User: An arginine on a loop, flanked by a hydrophobic patch, marks this site on a Caenorhabditis nuclear receptor domain-containing protein. How does this antibody Fv meet it?

Target: MSPAFEICTVCEVRANVELRYGAVCCNACRIFFYRNFRSLDFPSECQTPGQCHDNWKWCEYCHFKKCVSAGMRPPLKYFLER

Starting Fv: VH: QVQLKESGPGLVAPSQSLSITCTVSGFSLKFFEDHWVRQPPGKGLEWLGVILFFGLKSYNSALMSRVSISKDNSKSQVFLKMKSLQTDDTAMYYCARLYGFTDDEGRYSMYWGQGTSVTVSS VL: QAVVTQESALTTSPGETVTLTCRSSTGAVTRSNYVNWVQEKPDHLFTGLIGGTSNRTPGVPARFSGSLIGDKAALTITGAQTEDEAIYFCALYANLVMVFGGGTKLTVL

Co-folded model of the target and the binder:
Amino acid sequence: MSPAFEICTVCEVRANVELRYGAVCCNACRIFFYRNFRSLDFPSECQTPGQCHDNWKWCEYCHFKKCVSAGMRPPLKYFLER
Amino acid sequence: QVQLKESGPGLVAPSQSLSITCTVSGFSLKFFEDHWVRQPPGKGLEWLGVILFFGLKSYNSALMSRVSISKDNSKSQVFLKMKSLQTDDTAMYYCARLYGFTDDEGRYSMYWGQGTSVTVSS
Amino acid sequence: QAVVTQESALTTSPGETVTLTCRSSTGAVTRSNYVNWVQEKPDHLFTGLIGGTSNRTPGVPARFSGSLIGDKAALTITGAQTEDEAIYFCALYANLVMVFGGGTKLTVL
Repeated sequence: MSPAFEICTVCEVRANVELRYGAVCCNACRIFFYRNFRSLDFPSECQTPGQCHDNWKWCEYCHFKKCVSAGMRPPLKYFLER
Repeated sequence: QVQLKESGPGLVAPSQSLSITCTVSGFSLKFFEDHWVRQPPGKGLEWLGVILFFGLKSYNSALMSRVSISKDNSKSQVFLKMKSLQTDDTAMYYCARLYGFTDDEGRYSMYWGQGTSVTVSS
Repeated sequence: QAVVTQESALTTSPGETVTLTCRSSTGAVTRSNYVNWVQEKPDHLFTGLIGGTSNRTPGVPARFSGSLIGDKAALTITGAQTEDEAIYFCALYANLVMVFGGGTKLTVL
């Protein structure tokens, strides 16, 4: 399927999007999610509570929260390898 | 095999608080969601809320002022706290773990604990 | 808030095919609702059967299948067995909020 120019369901910016990881997302959000679901040292909380409502894209925790809230989940194959 | 076991107080007086611990054992994957659900006697299921592996929480909007969910990943435990209990909070309380993945098989599996009975009575 | 509606009761016989449905008050049920089907047997024994609309939980018999039919989610038992007599709940899951249906009591005579 060809990419479409529509609203990213994660960041809500009009961009080239595709269905990836269970959500219609732009390339930036797709790469961000990929990088972070593989990370061993993922933050367990927002580091700037109360300051991320309009600036969540600059916070790893809040950006990942938006990804998951939009329905993004990793492929199972990344967790079956030994 | 994922196994979940709830442990709670059994009997709680009205207006007091409830604390239930869910201990998860067996097979585990990093990307999990732990849900709390209750079933009042003779009634259906009521979802209370969820906590994801990285701490994101969501609650039933009707109960959110009274419900708090937390976890301790180092002990594989999830906690439900509920305040201001009344007799209509009497129910079986369950934890359930959901694994949701987006590969071609789209594997979504929900594993339930055996439940713990909570009675709210004077 | 969505209301999820299921048949209150259905009766079938061993060997027959039966379909349980799950409807949302807010519109058509889609794959974005990640429908879960859960079986309740006596003494409060809950077993997840189907998740993500159609994915059978490991260990669940192949006679159980999940699908979307029109605007509803469906659980189909192909070749029902007497041990399938139980209460079946569907749950819709979207935006990190889960809503259970009222449950369908299936009788196998």

Reply: All structures and effects here are computed, not measured. HC and LC mark the antibody's heavy and light chains, each numbered sequentially; unprefixed residues are the target's.

The arginine, R73, forms a salt bridge with HC E33. HC F101 lies against P74, P75, L76 and F79, while HC F31 and HC F54 meet the patch around F64. This is the initial working design.

User: Is the HC T102→I mutant predicted to be the better binder?

Reply: No, it is predicted comparable, so threonine stays. In CDR-H3, isoleucine gives up the Y21 contact and a hydrogen bond to R73's backbone, but still touches R73 and keeps the main-chain bond with P74. The hydroxyl seems dispensable.

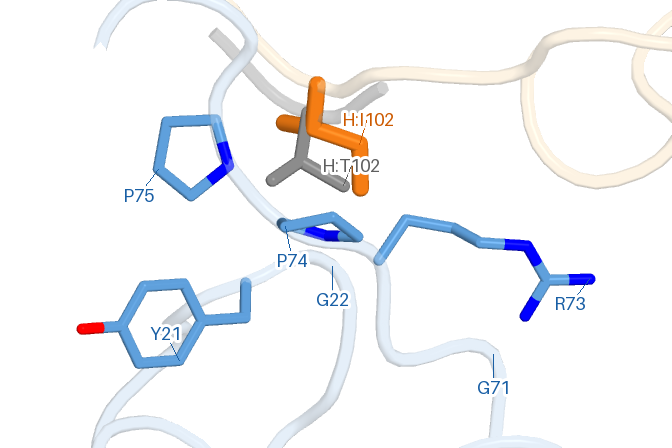
HC T102→I beside target Y21, R73 and P74, with the old side chain gray, the new orange and the target blue. The close-ups each come from a single predicted structure, whose polar contacts are dashed; the description keeps to bonds found in a majority of the models.

User: Might HC K30→R/F101→L/D103→G/R107→Y be expected to bind more poorly?

Reply: Yes, poorer binding is expected, with no reliable pose. The edits shrink HC F101 and HC D103, which both cover P75 and L76. Lost packing is plausible, but no edit is isolated.

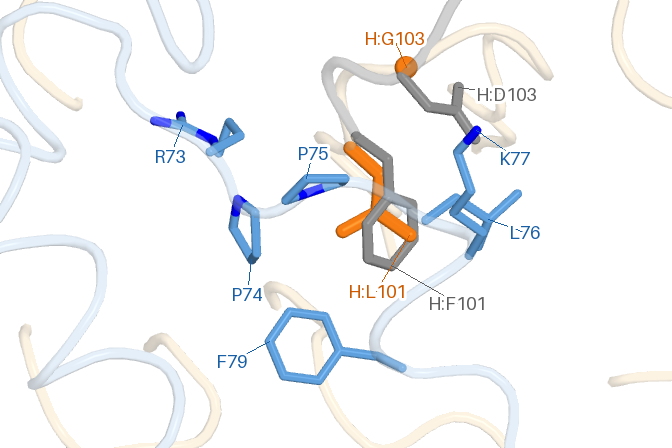
HC F101→L/D103→G near target P75, L76 and F79.

User: Is HC F31→H/L52→R/F53→L/F54→M a poorer binder than the working design?

Reply: Yes, it is predicted poorer, and its placement is uncertain. Three phenylalanines that touch F64 go at once, and a charge replaces the leucine against V68, which may suit this hydrophobic surface badly.

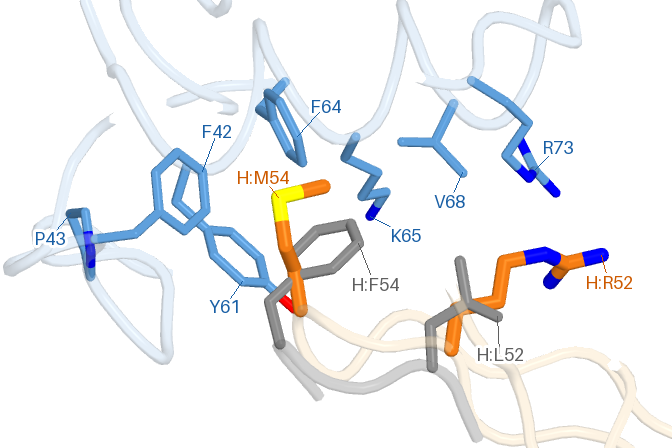
HC L52→R/F54→M, overlaid on the earlier pose, near target F64 and V68.

User: Describe how HC F31→L/L56→Y/R107→P with LC L96→V binds.

Reply: More weakly than the working design, by prediction, and without a trustworthy pose. Side chains touching F64 and S69 shrink, one against K65 grows, and proline may constrain CDR-H3. Any could be responsible.

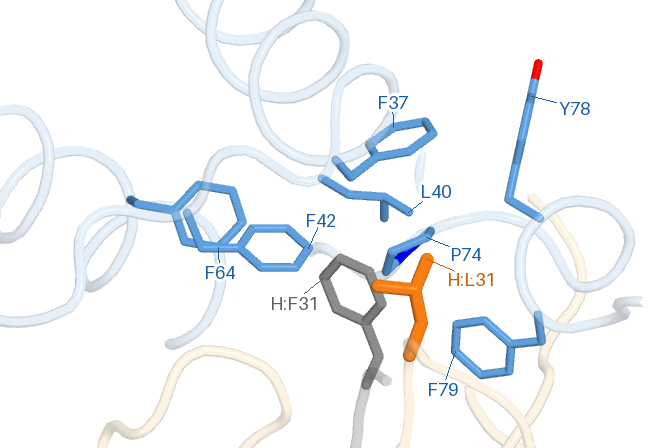
HC F31→L amid target F37, F64, P74 and F79.

User: Is HC K30→H/F54→L/L56→E/Y108→F predicted to bind better?

Reply: No, worse, with no dependable geometry. Glutamate might pair with K65, but the mutant also removes the ring spanning F42, Y61 and F64 and the lysine bonded to S39's backbone. These effects cannot be separated.

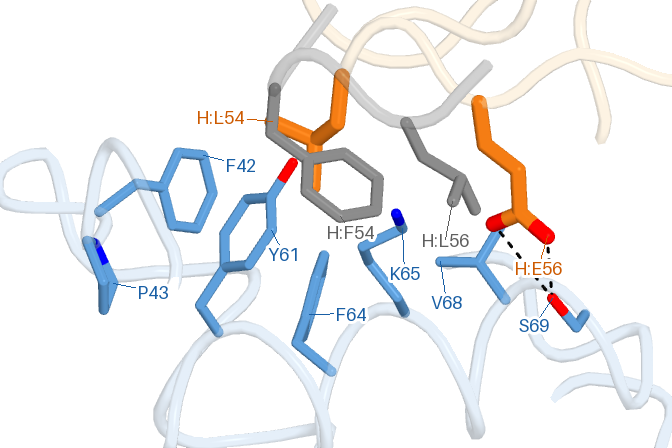
HC F54→L/L56→E near target Y61, F64 and K65.

User: Might HC F54→K be expected to bind more poorly?

Reply: No, it should bind better, and it becomes the working design. In CDR-H2, the phenylalanine lies against F42, Y61, F64, K65 and V68. Lysine instead runs along F37 and F42 and hydrogen-bonds to the backbones of N36 and S39. Its hydrocarbon stem and amine tip apparently suit a greasy surface ending in free carbonyls. HC K30 loses its S39 bond, while HC L56 gains contact with F64 and LC L96 with K65.

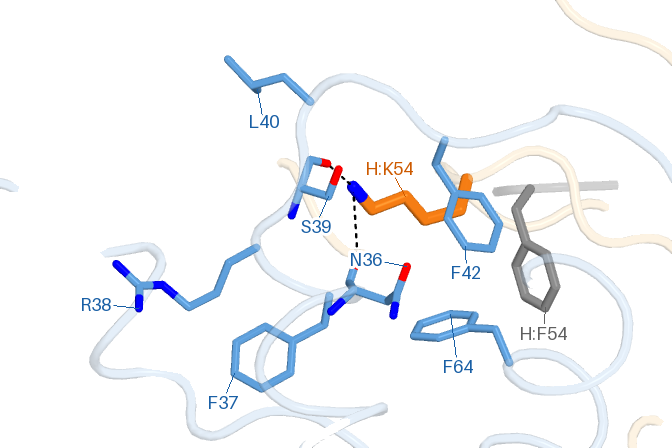
HC F54→K near target N36, F37, S39 and F42.

User: Is HC L29→F/L52→T/K54→Y/L56→I a poorer binder than the working design?

Reply: Yes, far poorer by prediction, and no convincing pose emerges. Tyrosine probably cannot reproduce the lysine's backbone bonds, and threonine offers V68 less hydrophobic surface, though neither edit is isolated.

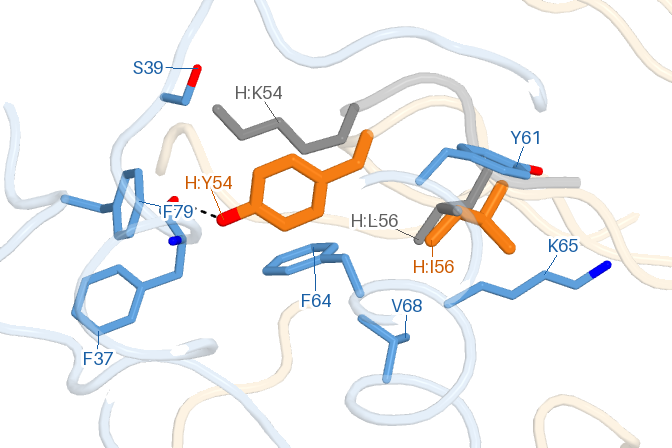
HC K54→Y/L56→I near target S39, Y61, F64 and K65.

User: How does HC L29→F bind on its own?

Reply: It is modelled to bind more weakly, with an unresolved pose. The leucine only grazes L76 and F79, so lost contact explains little. A bulkier ring may disturb CDR-H1.

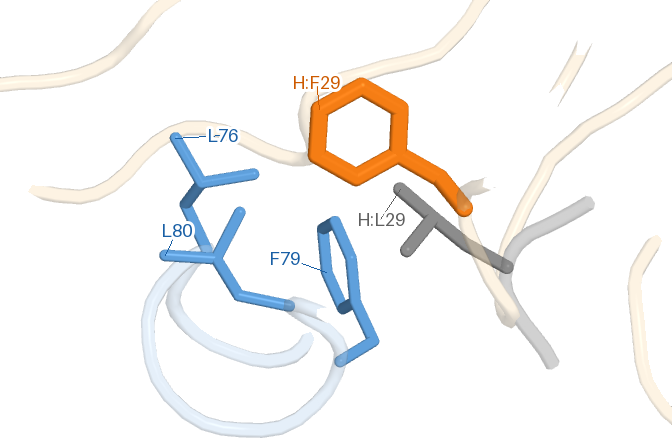
HC L29→F near target L76 and F79.

User: Is HC F31→Y predicted to be the better binder?

Reply: Yes, and it joins the working design. This CDR-H1 ring keeps F64, P74 and F79 but loses F37 in this model. The hydroxyl makes no evident hydrogen bond, so the contacts leave the gain unexplained.

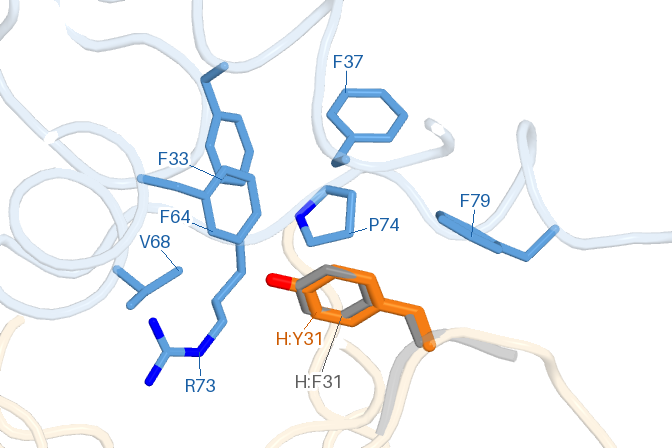
HC F31→Y amid target F37, F64, P74 and F79.

User: Might HC Y31→E/F101→Q with LC Y34→I/N95→F be expected to bind more poorly?

Reply: Yes, much poorer binding is expected, and the pose is unreliable. Both rings against P74 and F79 become polar side chains, and the tyrosine bonded to G71 disappears. Together these probably strip away much of the interface.

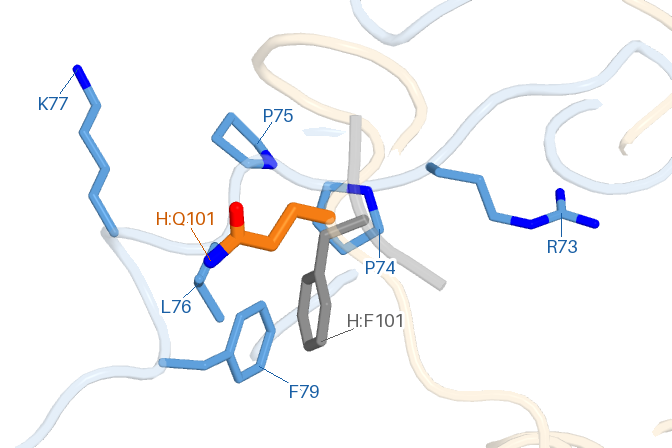
HC F101→Q, overlaid on the earlier pose, near target P74, P75, L76 and F79.

User: Is LC Y34→G a poorer binder than the working design?

Reply: Yes, it is predicted poorer. This CDR-L1 tyrosine rests on G71 and hydrogen-bonds to its backbone, whereas glycine makes no lasting contact. Reaching that exposed backbone appears to matter.

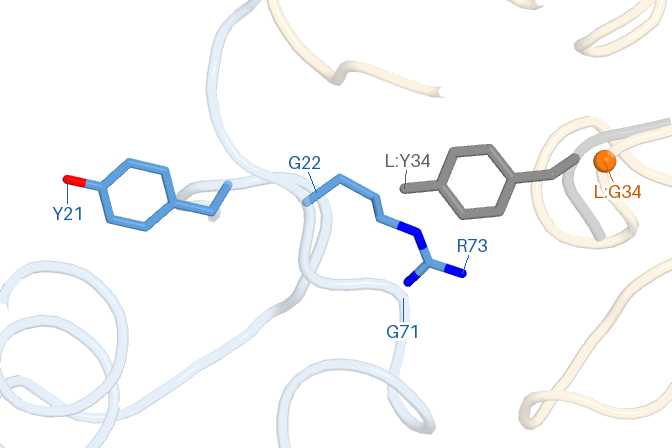
LC Y34→G near target G71 and R73.

User: Describe how LC T57→N binds.

Reply: Far more weakly, according to the prediction. Neither residue at this CDR-L2 position holds contact with the target, so the cause seems indirect. Elsewhere, HC F101 loses P75, LC Y34 its packing on G71, and LC N95 its backbone bond with S69. HC L56 gains V68, but HC R107 approaches the like-charged R73. Why the interface shifts is unclear.

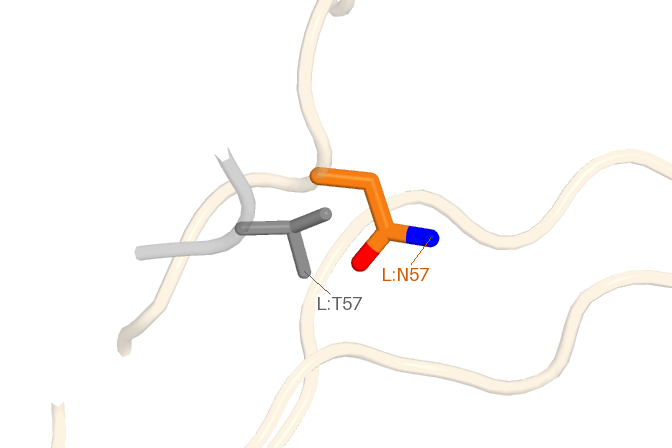
LC T57→N, with no target residue close enough to draw.

User: Is HC L56→I/G100→I/D103→E/R107→L predicted to bind better?

Reply: Yes, and all four edits enter the working design. HC I56 retains Y61, F64 and K65. In CDR-H3, HC I100 lies against R73, which glycine only brushes. HC E103 trades aspartate's L76 contacts for a salt bridge with R20, plus packing and a backbone bond at Y21, while keeping P75. HC L107 now covers L76, and LC Y93 gains a hydrogen bond to R73.

Longer acidic reach and less positive charge near the target's arginines could both help, but the credit belongs to the set.

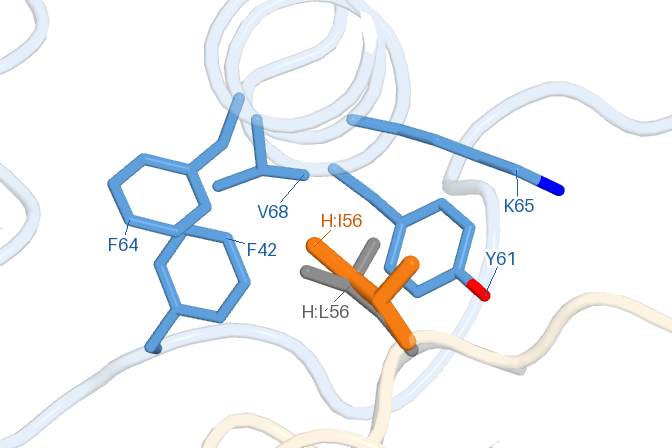
HC L56→I near target Y61, F64 and K65.

User: Might HC G55→N be expected to bind more poorly?

Reply: No, binding should be similar, so glycine stays. Glycine skims S44 and Y61, whereas the asparagine residue hydrogen-bonds with both. HC I56 gains V68, while HC Y31 loses the F37 contact it has regained in the working design. Extra bonds bring no clear benefit here.

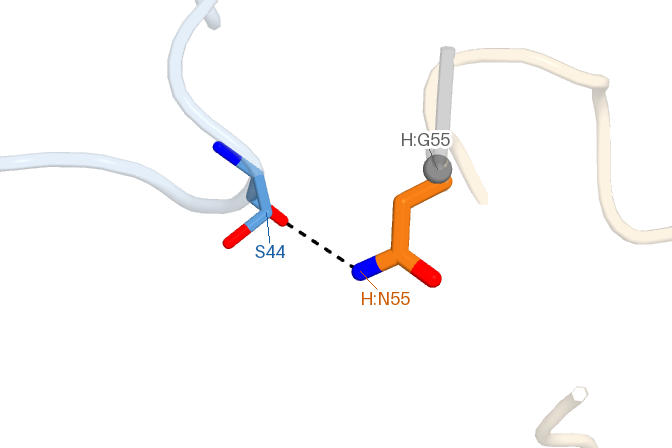
HC G55→N beside target S44.

User: Is HC Y31→R/L52→I/I56→L with LC Y34→F a poorer binder than the working design?

Reply: Yes, it is predicted much poorer. HC R31 bonds to F37's backbone and keeps F79, but loses packing on F37 and P74. HC I52 scarcely reaches V68, although HC L56 picks it up. LC F34 still rests on G71 but lacks the hydroxyl to bond with it, and the bond from LC Y93 to R73 vanishes. These losses may add up.

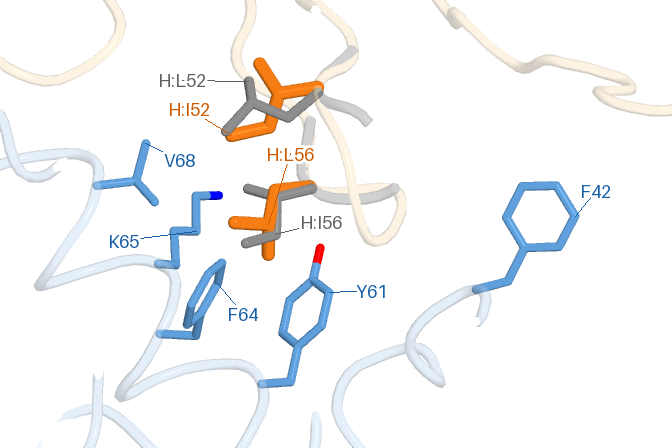
HC L52→I/I56→L near target F64, K65 and V68.

User: How does HC F53→Y compare?

Reply: It is predicted to bind about as well, so phenylalanine stays. This ring touches F64 in the starting design, but now neither version keeps a target contact, which probably leaves the hydroxyl little to do.

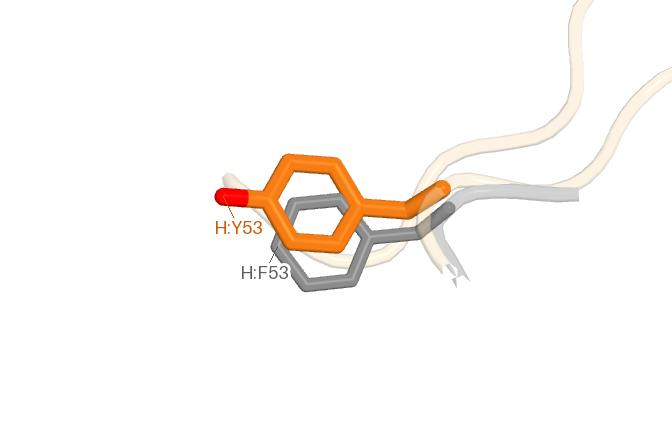
HC F53→Y, with no target residue within drawing range.

User: Which design comes out best overall?

Reply: The one carrying HC F31→Y/F54→K/L56→I/G100→I/D103→E/R107→L. It is predicted to bind far better than the start, with moderate confidence in its interface.

Final Fv: VH: QVQLKESGPGLVAPSQSLSITCTVSGFSLKYFEDHWVRQPPGKGLEWLGVILFKGIKSYNSALMSRVSISKDNSKSQVFLKMKSLQTDDTAMYYCARLYIFTEDEGLYSMYWGQGTSVTVSS VL: QAVVTQESALTTSPGETVTLTCRSSTGAVTRSNYVNWVQEKPDHLFTGLIGGTSNRTPGVPARFSGSLIGDKAALTITGAQTEDEAIYFCALYANLVMVFGGGTKLTVL

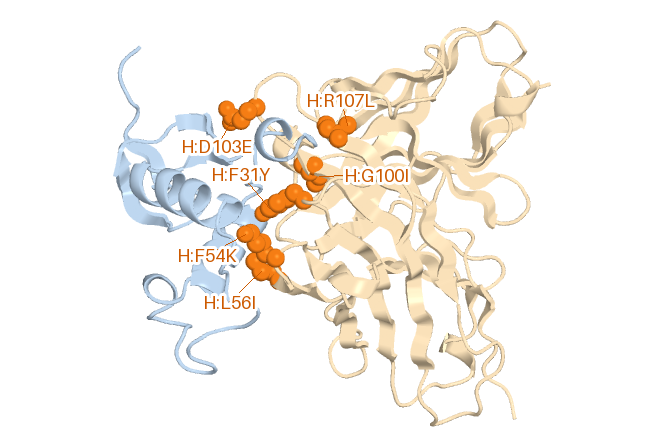
The final complex, with the target pale blue, the antibody pale orange and changed side chains as orange spheres.

User: What does this target want from a binder?

Reply: The predictions favor hydrophobic cover with well-placed polar tips. Single edits support HC K54 reaching the N36 and S39 backbones, HC Y31 against P74 and F79, and LC Y34 on G71.

The modelled contacts also favor an aromatic HC F101 over P74 to F79, and aliphatic HC L52, HC I56 and LC L96 along the helix bearing K65 and V68. Acidic HC E33 and HC E103 pair with R73 and R20, while hydrophobic HC I100 and HC L107 cover R73 and L76. The evidence for these individual choices is less direct.

HC positions 53, 55 and 102 tolerate the edits tried, without gain. The predictions argue against HC L29→F, LC Y34→G and LC T57→N and, from combined edits only, against removing the rings at HC 31 and HC 101.